The starting design was a 124-residue nanobody (VHH) modelled against a DUF4160 domain-containing protein from Bacteroidota, with all three CDRs resting on a patch of helix, strand and loop.

Target sequence: MPEIFRFYGFSFFFYSREHEPIHVHVEGAEGFAKYNYDGNDFVLAISKGLKNNELKKIKFVIDENKDIIISRWKAYFED

Starting nanobody: EVQLLESGGGEVQPGGSLRLSCAASGFTVERAFMSWYRQAPGKQREWVSIIAQFFPPRYAESVKGRFTISRDNAKNTLYLQMSSLRAEDTAVYYCARVQLAEGPGGGTYYAPYWGQGTLVTVKP

Numbering runs sequentially along each chain and follows no antibody scheme. Every structure and outcome here came from computation, and none was measured in an assay.

The interface was largely aromatic. In CDR1, Phe33 lay against the target's Phe7, Phe60, Val61 and Glu64. In CDR2, Gln53 and Phe54 met target Phe60, while Phe55 sat among target Phe7, Tyr8, Lys57 and Val61. The binder's Pro56 and Arg58 leaned on target Tyr8, with Pro56 adding a backbone hydrogen bond. In CDR3, Leu100 contacted target Phe5, Phe7 and Asn65 and hydrogen-bonded to that asparagine through its backbone. The same loop placed Gln99 on target Ile68, Tyr109 on target Phe7, and Glu102 in a salt bridge with target Arg72.

Each trial changed binder residues in the best design so far, and only improvements were carried forward.

## Trial 1: Glu30Leu

With Glu30Leu in place, the target was predicted to be engaged about as well as by the starting design. This CDR1 position only grazed target Phe60 with either side chain, so trading a charge for a hydrophobic group probably had little to act on. Glu30 stayed.

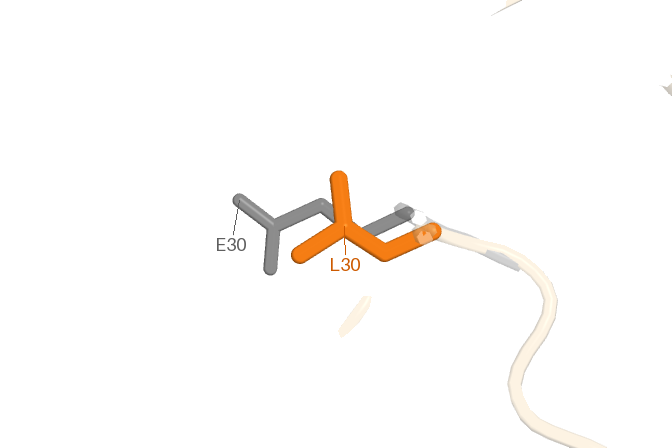
Glu30Leu is shown with the old side chain gray and the new one orange; target residues, blue in other close-ups, are too distant to be drawn. Here and below, any dashes link polar atoms that lie close in one sampled model; the text follows the consensus of the predictions, so the two can differ.

## Trial 2: Phe33Pro + Ile50Pro

For Phe33Pro + Ile50Pro, predicted binding was greatly weakened relative to the starting design. Phe33 had spanned the target's strand and helix, whereas Ile50 only brushed target Phe7 and Tyr8. The variant could not be placed reliably. Losing the ring could have been responsible, as could backbone distortion from either proline.

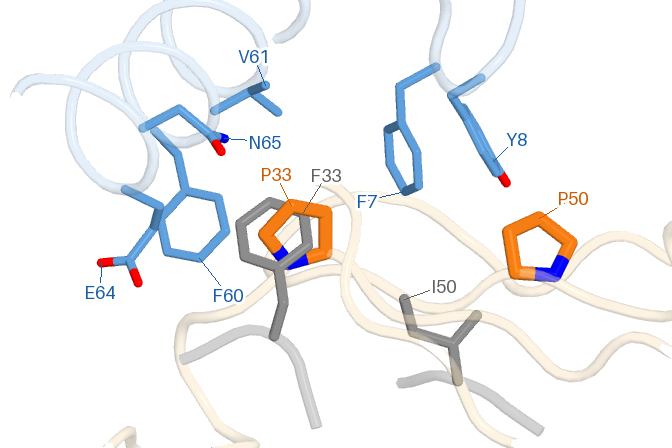
Phe33Pro + Ile50Pro is shown with target Phe7, Tyr8, Phe60, Val61, Glu64 and Asn65.

## Trial 3: Phe55Lys + Arg58Met

The computed effect of Phe55Lys + Arg58Met was strongly unfavorable for binding. Both original residues had contacted target Tyr8, and no dependable pose emerged without them. A charge in the mostly hydrophobic site of Phe55 was a plausible cause, although the two changes were not separated.

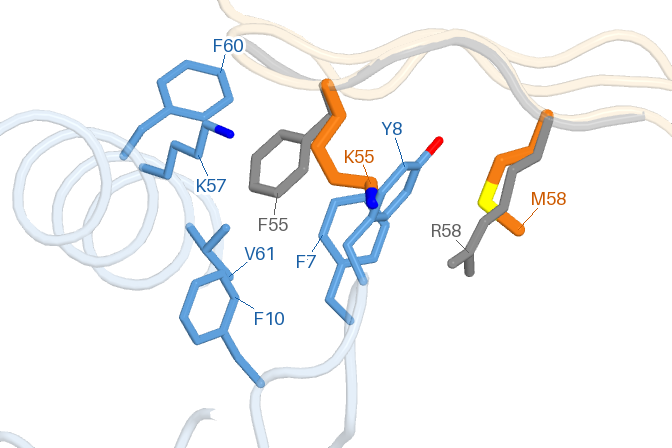
Phe55Lys + Arg58Met is laid onto the earlier design's pose, near target Phe7, Tyr8, Lys57 and Val61.

## Trial 4: Arg97Ser

Following Arg97Ser, predicted binding to the target was sharply reduced. Arg97 had made no consistent target contact, yet the variant's placement became uncertain, so the contacts did not explain this result. The arginine may have supported the shape of CDR3 from its base.

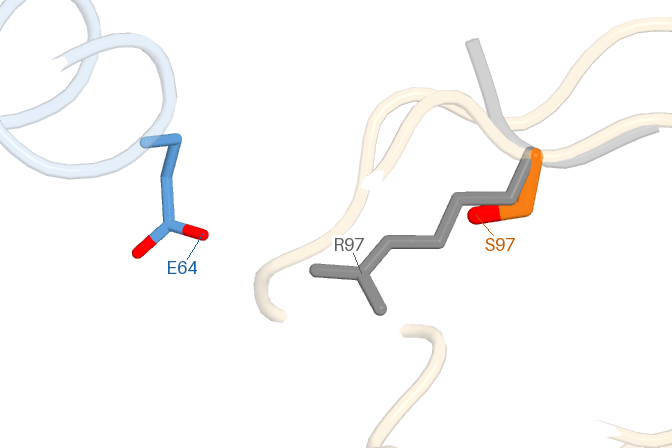
Arg97Ser is laid onto the earlier design's pose, with target Glu64.

## Trial 5: Ala52Val

With Ala52Val in place, the modelled nanobody engaged the target better than the starting design did. Alanine at this CDR2 position had scarcely reached target Phe7 and Phe60, whereas valine rested against both rings. Its extra methyl groups probably filled spare room between the hydrophobic surfaces. Val52 was carried forward.

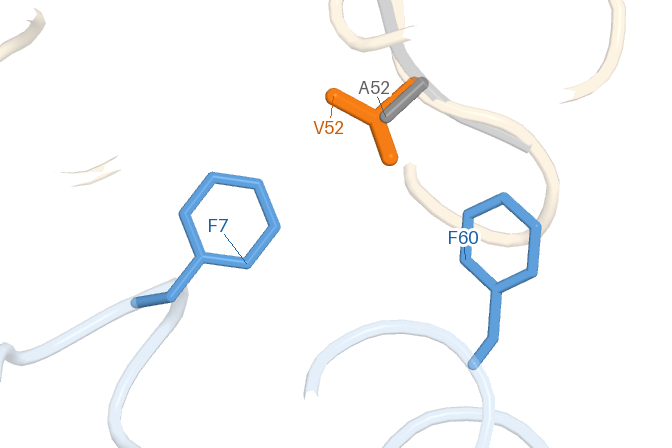
Ala52Val is shown with target Phe7 and Phe60.

## Trial 6: Phe33Tyr + Pro57Met

For Phe33Tyr + Pro57Met, the prediction was much weaker binding than for the best design so far. No trustworthy pose was found. Tyrosine may have forced a hydroxyl into the site by target Phe7 and Val61. Alternatively, replacing Pro57, which only skimmed target Tyr8, may have loosened CDR2.

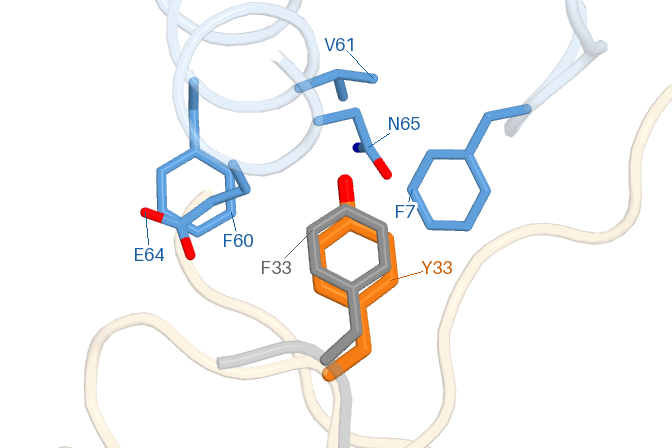
Phe33Tyr is shown with target Phe7, Phe60, Val61, Glu64 and Asn65.

## Trial 7: Ile50Leu

The predicted effect of Ile50Leu was roughly neutral for binding. Isoleucine had lightly touched target Tyr8, and leucine settled against target Phe7 instead. Rearranging a hydrophobic side chain of the same size gave a new contact without an evident benefit, so Ile50 stayed.

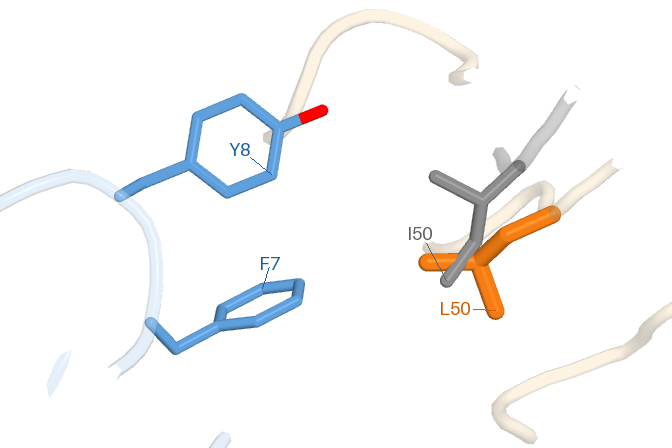
Ile50Leu is shown with target Phe7 and Tyr8.

## Trial 8: Leu100Lys

Following Leu100Lys, computed binding was greatly reduced. Lysine kept the contacts with target Phe5, Phe7 and Asn65, including the backbone hydrogen bond, while target Glu64 switched its salt bridge from binder Arg31 to Arg97. Similar contacts can hide different chemistry: the likely cost was pulling a charged group out of water into a site suited to leucine.

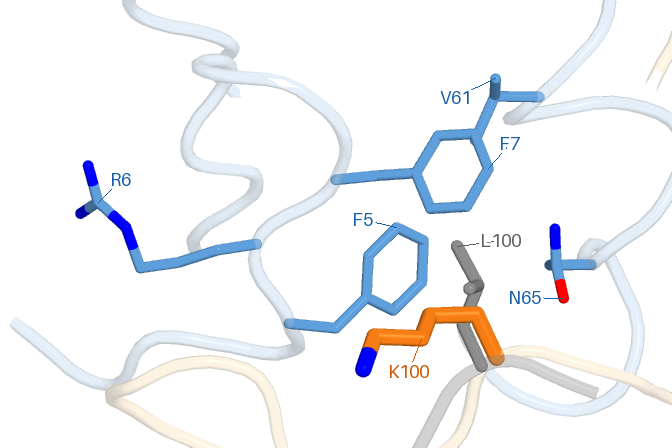
Leu100Lys is shown with target Phe5, Arg6, Phe7, Val61 and Asn65.

## Trial 9: Leu100Thr

With Leu100Thr in place, predicted engagement was worse than for the best design so far. Threonine kept target Phe5 and the backbone bond to Asn65 but lost Phe7, and binder Arg31 lost its salt bridge. New hydrogen bonds, from Phe54's backbone to target Lys57 and from Gln99 to target Glu64's backbone, did not compensate. Together with the lysine result, this suggested that position 100 needed both reach and hydrophobicity.

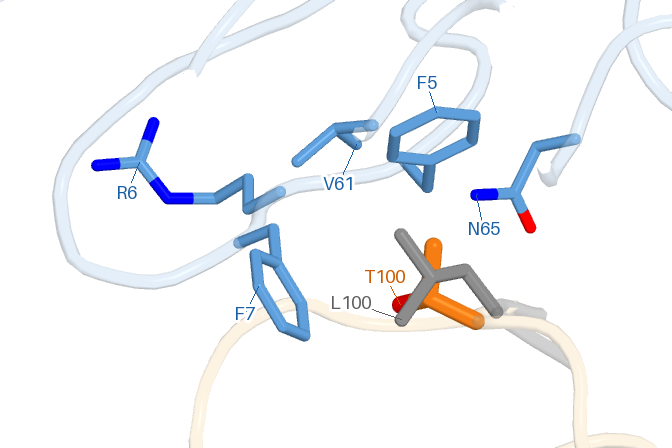
Leu100Thr is shown with target Phe5, Arg6, Phe7, Val61 and Asn65.

## Trial 10: Phe55Glu

For Phe55Glu, modelled binding was far weaker than for the best design so far. The ring that had lain among target Phe7, Tyr8, Lys57 and Val61 was gone, and the complex had no reliable arrangement. Any attraction between glutamate and target Lys57 apparently could not replace that packing.

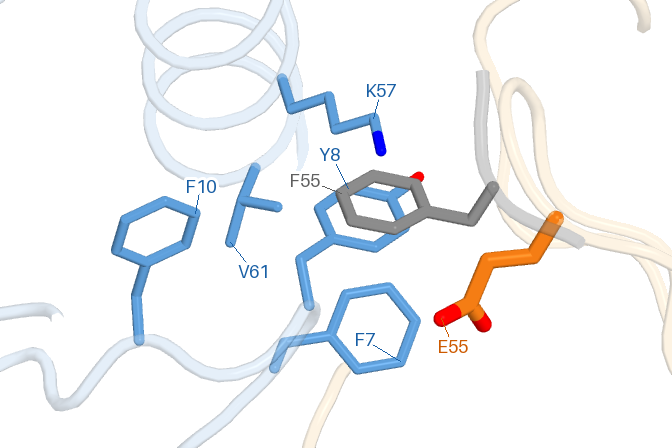
Phe55Glu is shown with target Phe7, Tyr8, Phe10, Lys57 and Val61.

## Trial 11: Gly106Asp

The computed effect of Gly106Asp was favorable for binding. Glycine had made no lasting target contact. Aspartate lay against target Phe7 and Tyr8 and hydrogen-bonded to the backbone of Tyr8 and Gly9, while the binder's neighboring Gly107 gained a backbone-to-backbone bond with target Arg6. A short carboxylate side chain is a good acceptor for backbone NH groups, and it probably fastened this glycine-rich stretch of CDR3 to the target's loop. Asp106 was carried forward alongside Val52.

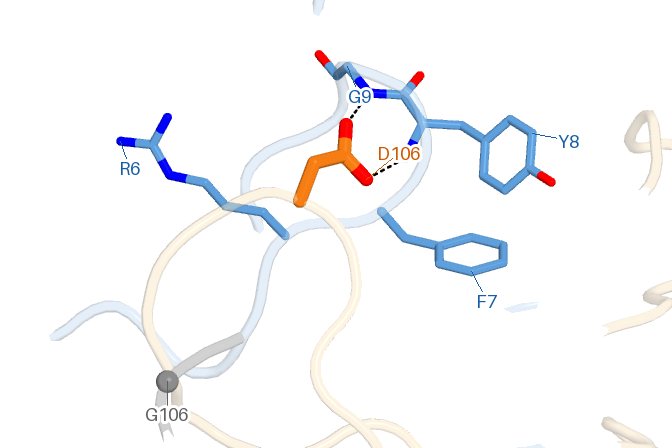
Gly106Asp is shown with target Arg6, Phe7, Tyr8 and Gly9, the old binder laid onto the new pose.

## Trial 12: Arg58Ser + Gly107Lys

Following Arg58Ser + Gly107Lys, predicted binding was reduced. Ser58 replaced packing against target Tyr8 with a hydrogen bond, and Gln99 gained contact with target Ile68. However, the backbone bonds from position 107 to target Arg6 and from Glu102 to target Ile4 both disappeared. Poorer pairing with the target's strand was a plausible cause, though the serine may have contributed.

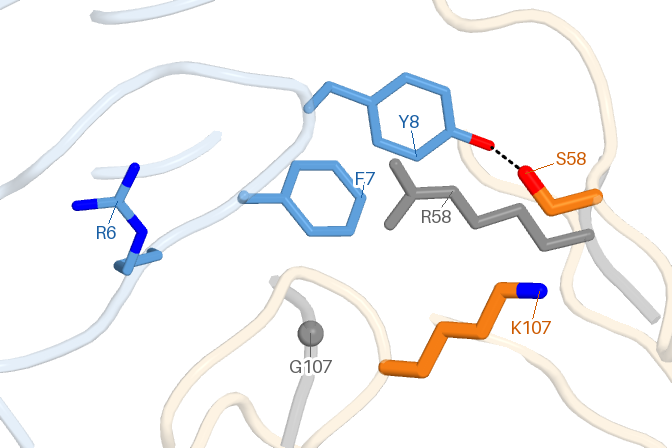
Arg58Ser + Gly107Lys is shown with target Arg6, Phe7 and Tyr8.

## Trial 13: Gln99Phe + Gly105Arg

With Gln99Phe + Gly105Arg in place, the target was predicted to be engaged better than by the best design so far. The contacts offered little explanation. Position 99 still only grazed target Asn65 and Ile68, now also Glu64, and position 105 stayed in marginal contact with target Arg6. Both changes were carried forward, and neither could be credited alone.

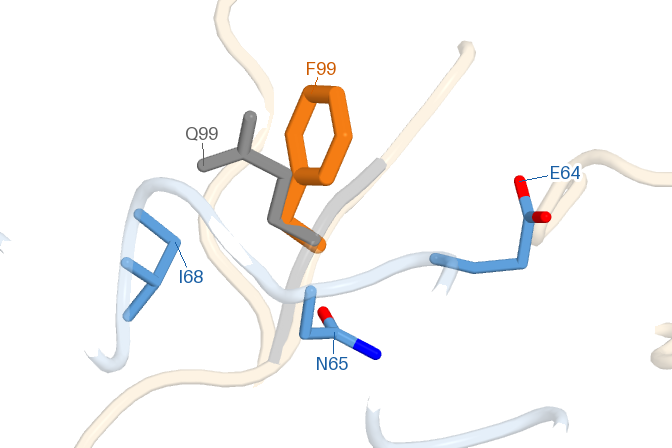
Gln99Phe is shown with target Glu64, Asn65 and Ile68.

## Trial 14: Arg31Leu + Pro57Val

For Arg31Leu + Pro57Val, computed binding weakened relative to the best design so far. Arg31 had rested on target Phe60 and formed a salt bridge with Glu64, but leucine hardly reached either. Position 57 remained at the fringe of target Tyr8. Binder Arg97 took over the salt bridge, and Gly103 replaced Glu102 as the backbone partner of target Ile4. Losing Arg31 was the more visible cost, but the proline may also have mattered.

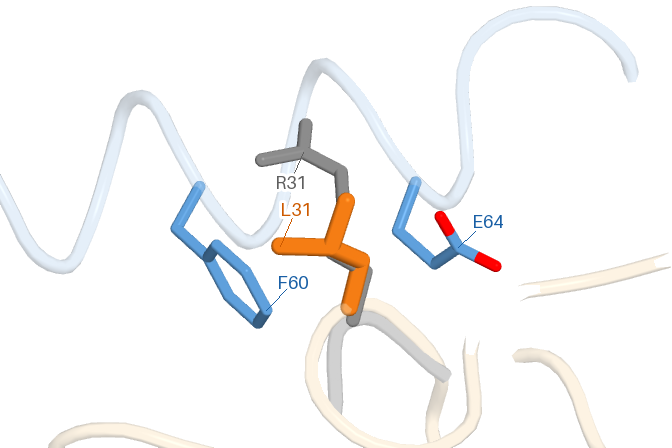
Arg31Leu is shown with target Phe60 and Glu64.

## Trial 15: Gly107Arg

The predicted effect of Gly107Arg was highly unfavorable for binding. Arginine lost the backbone bond to target Arg6 and found no stable contact in return. The disruption spread along CDR3: Glu102 lost its bond to target Ile4, and Asp106 lost its hold on target Tyr8's side and its bond to Gly9. A bulky side chain seemed incompatible with this loop conformation.

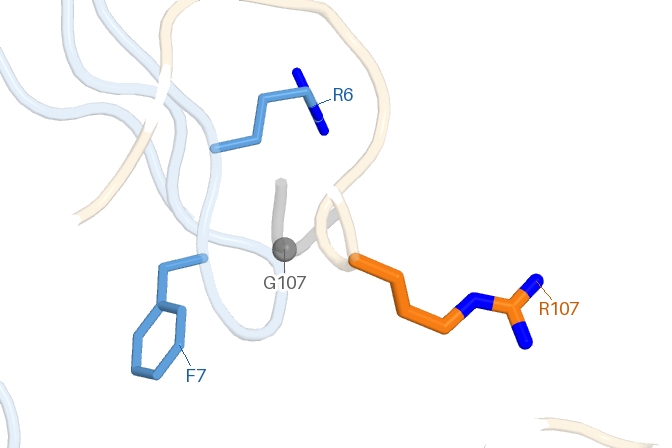
Gly107Arg is shown with target Arg6 and Phe7.

## Trial 16: Gly107Asp

Following Gly107Asp, modelled binding was reduced. The backbone bonds to target Arg6 and Ile4 were lost again, and Asp106 traded packing against target Tyr8 for Arg6. Since both charges broke the same bonds, repulsion from target Arg6 could not be the whole explanation. Glycine's small size or backbone freedom was more likely what the position needed.

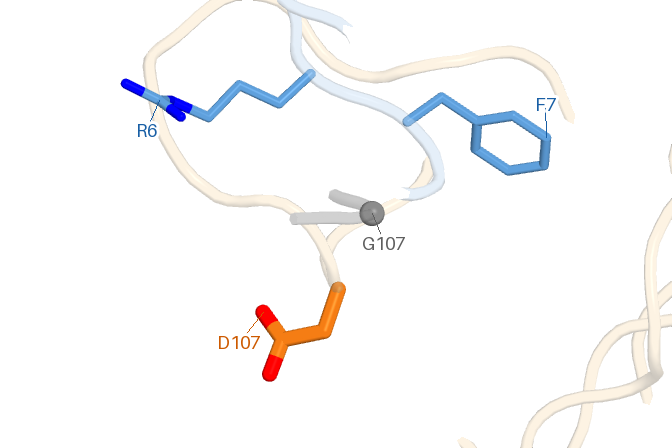
Gly107Asp is shown with target Arg6 and Phe7.

## Trial 17: Phe55Val

With Phe55Val in place, predicted engagement was far worse than for the best design so far. Valine still met target Phe7, Tyr8 and Lys57 but no longer reached Val61. Hydrophobicity alone appeared insufficient here, and the length and flat face of the ring probably mattered too.

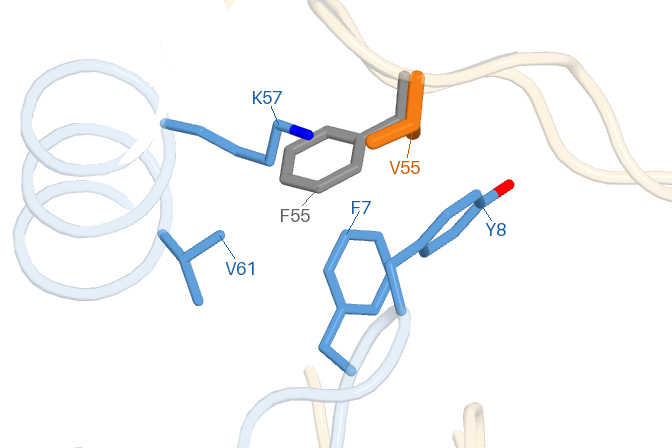
Phe55Val is shown with target Phe7, Tyr8, Lys57 and Val61.

## Trial 18: Phe55Arg

For Phe55Arg, binding was predicted to be much weaker than for the best design so far. The variant had no convincing pose. Arginine offered length, but it would have brought a positive charge near target Lys57 and into hydrophobic surroundings. Like the lysine, glutamate and valine variants, it pointed to a need for a large, uncharged side chain.

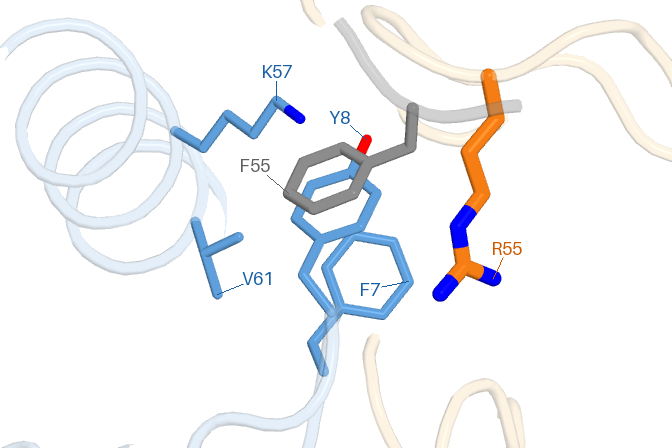
Phe55Arg is shown with target Phe7, Tyr8, Lys57 and Val61.

## Trial 19: Arg31Ser + Asp106Lys

The computed effect of Arg31Ser + Asp106Lys was strongly unfavorable for binding. Ser31 only brushed target Phe60 and Glu64, leaving the salt bridge to binder Arg97. Lys106 gave up the bonds to target Tyr8 and Gly9 for a salt bridge with target Glu3, close to the like charge of target Arg6. CDR3's backbone bonds to target Ile4 and Arg6 also vanished. The new salt bridges apparently could not offset these losses, though each change's share remained unknown.

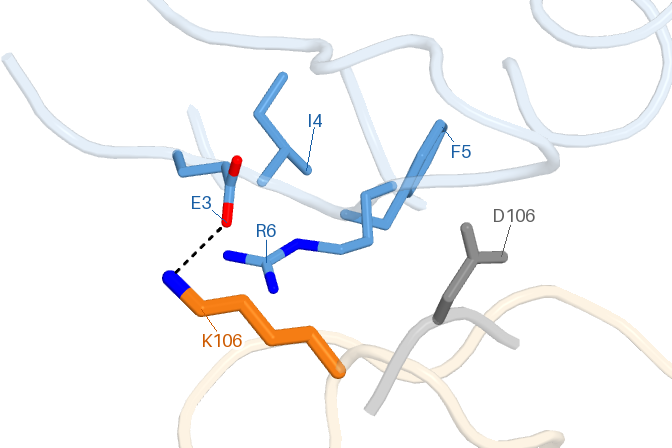
Asp106Lys is shown with target Glu3, Ile4, Phe5 and Arg6, the old binder laid onto the new pose.

## The best design and what the target wants

The best design overall came from trial 13 and carried Ala52Val + Gln99Phe + Gly105Arg + Gly106Asp. It was predicted to bind far better than the start, with a confidently modelled interface.

Final nanobody: EVQLLESGGGEVQPGGSLRLSCAASGFTVERAFMSWYRQAPGKQREWVSIIVQFFPPRYAESVKGRFTISRDNAKNTLYLQMSSLRAEDTAVYYCARVFLAEGPRDGTYYAPYWGQGTLVTVKP

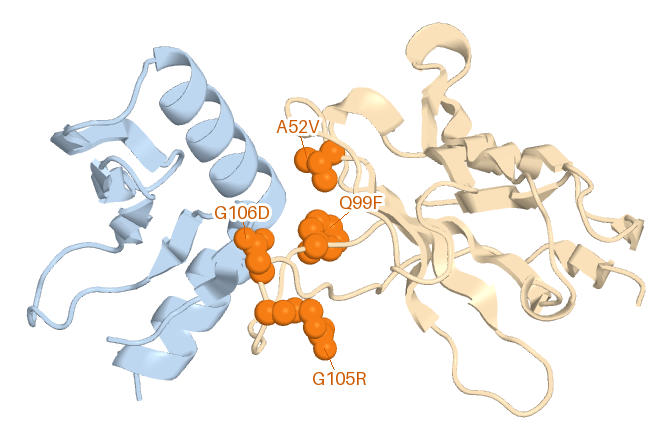
The whole final complex is shown with the target pale blue, the binder pale orange and the side chains that differ from the start as orange spheres.

The predictions favored close hydrophobic cover over target Phe7 and its neighbors Phe5, Tyr8, Phe60 and Val61. On the binder, that meant an aromatic ring at 55, leucine at 100 and valine rather than alanine at 52. Phe33 belonged to the same core, although it was only ever changed alongside another residue.

Around that core, they favored hydrogen bonds to the target's backbone, with Asp106 addressing target Tyr8 and Gly9, Gly107 pairing with target Arg6, and Glu102 pairing with target Ile4. The best design also held salt bridges from Arg31 to target Glu64 and from Glu102 to target Arg72, neither tested in isolation. Phe99 and Arg105 helped as a pair for unclear reasons, while positions 30 and 50 tolerated leucine.

The predictions argued against charged or smaller side chains at 55 and 100, against replacing Gly107, and against the paired prolines at 33 and 50. They also favored keeping Arg97, even though it made no steady contact with the target when it was changed.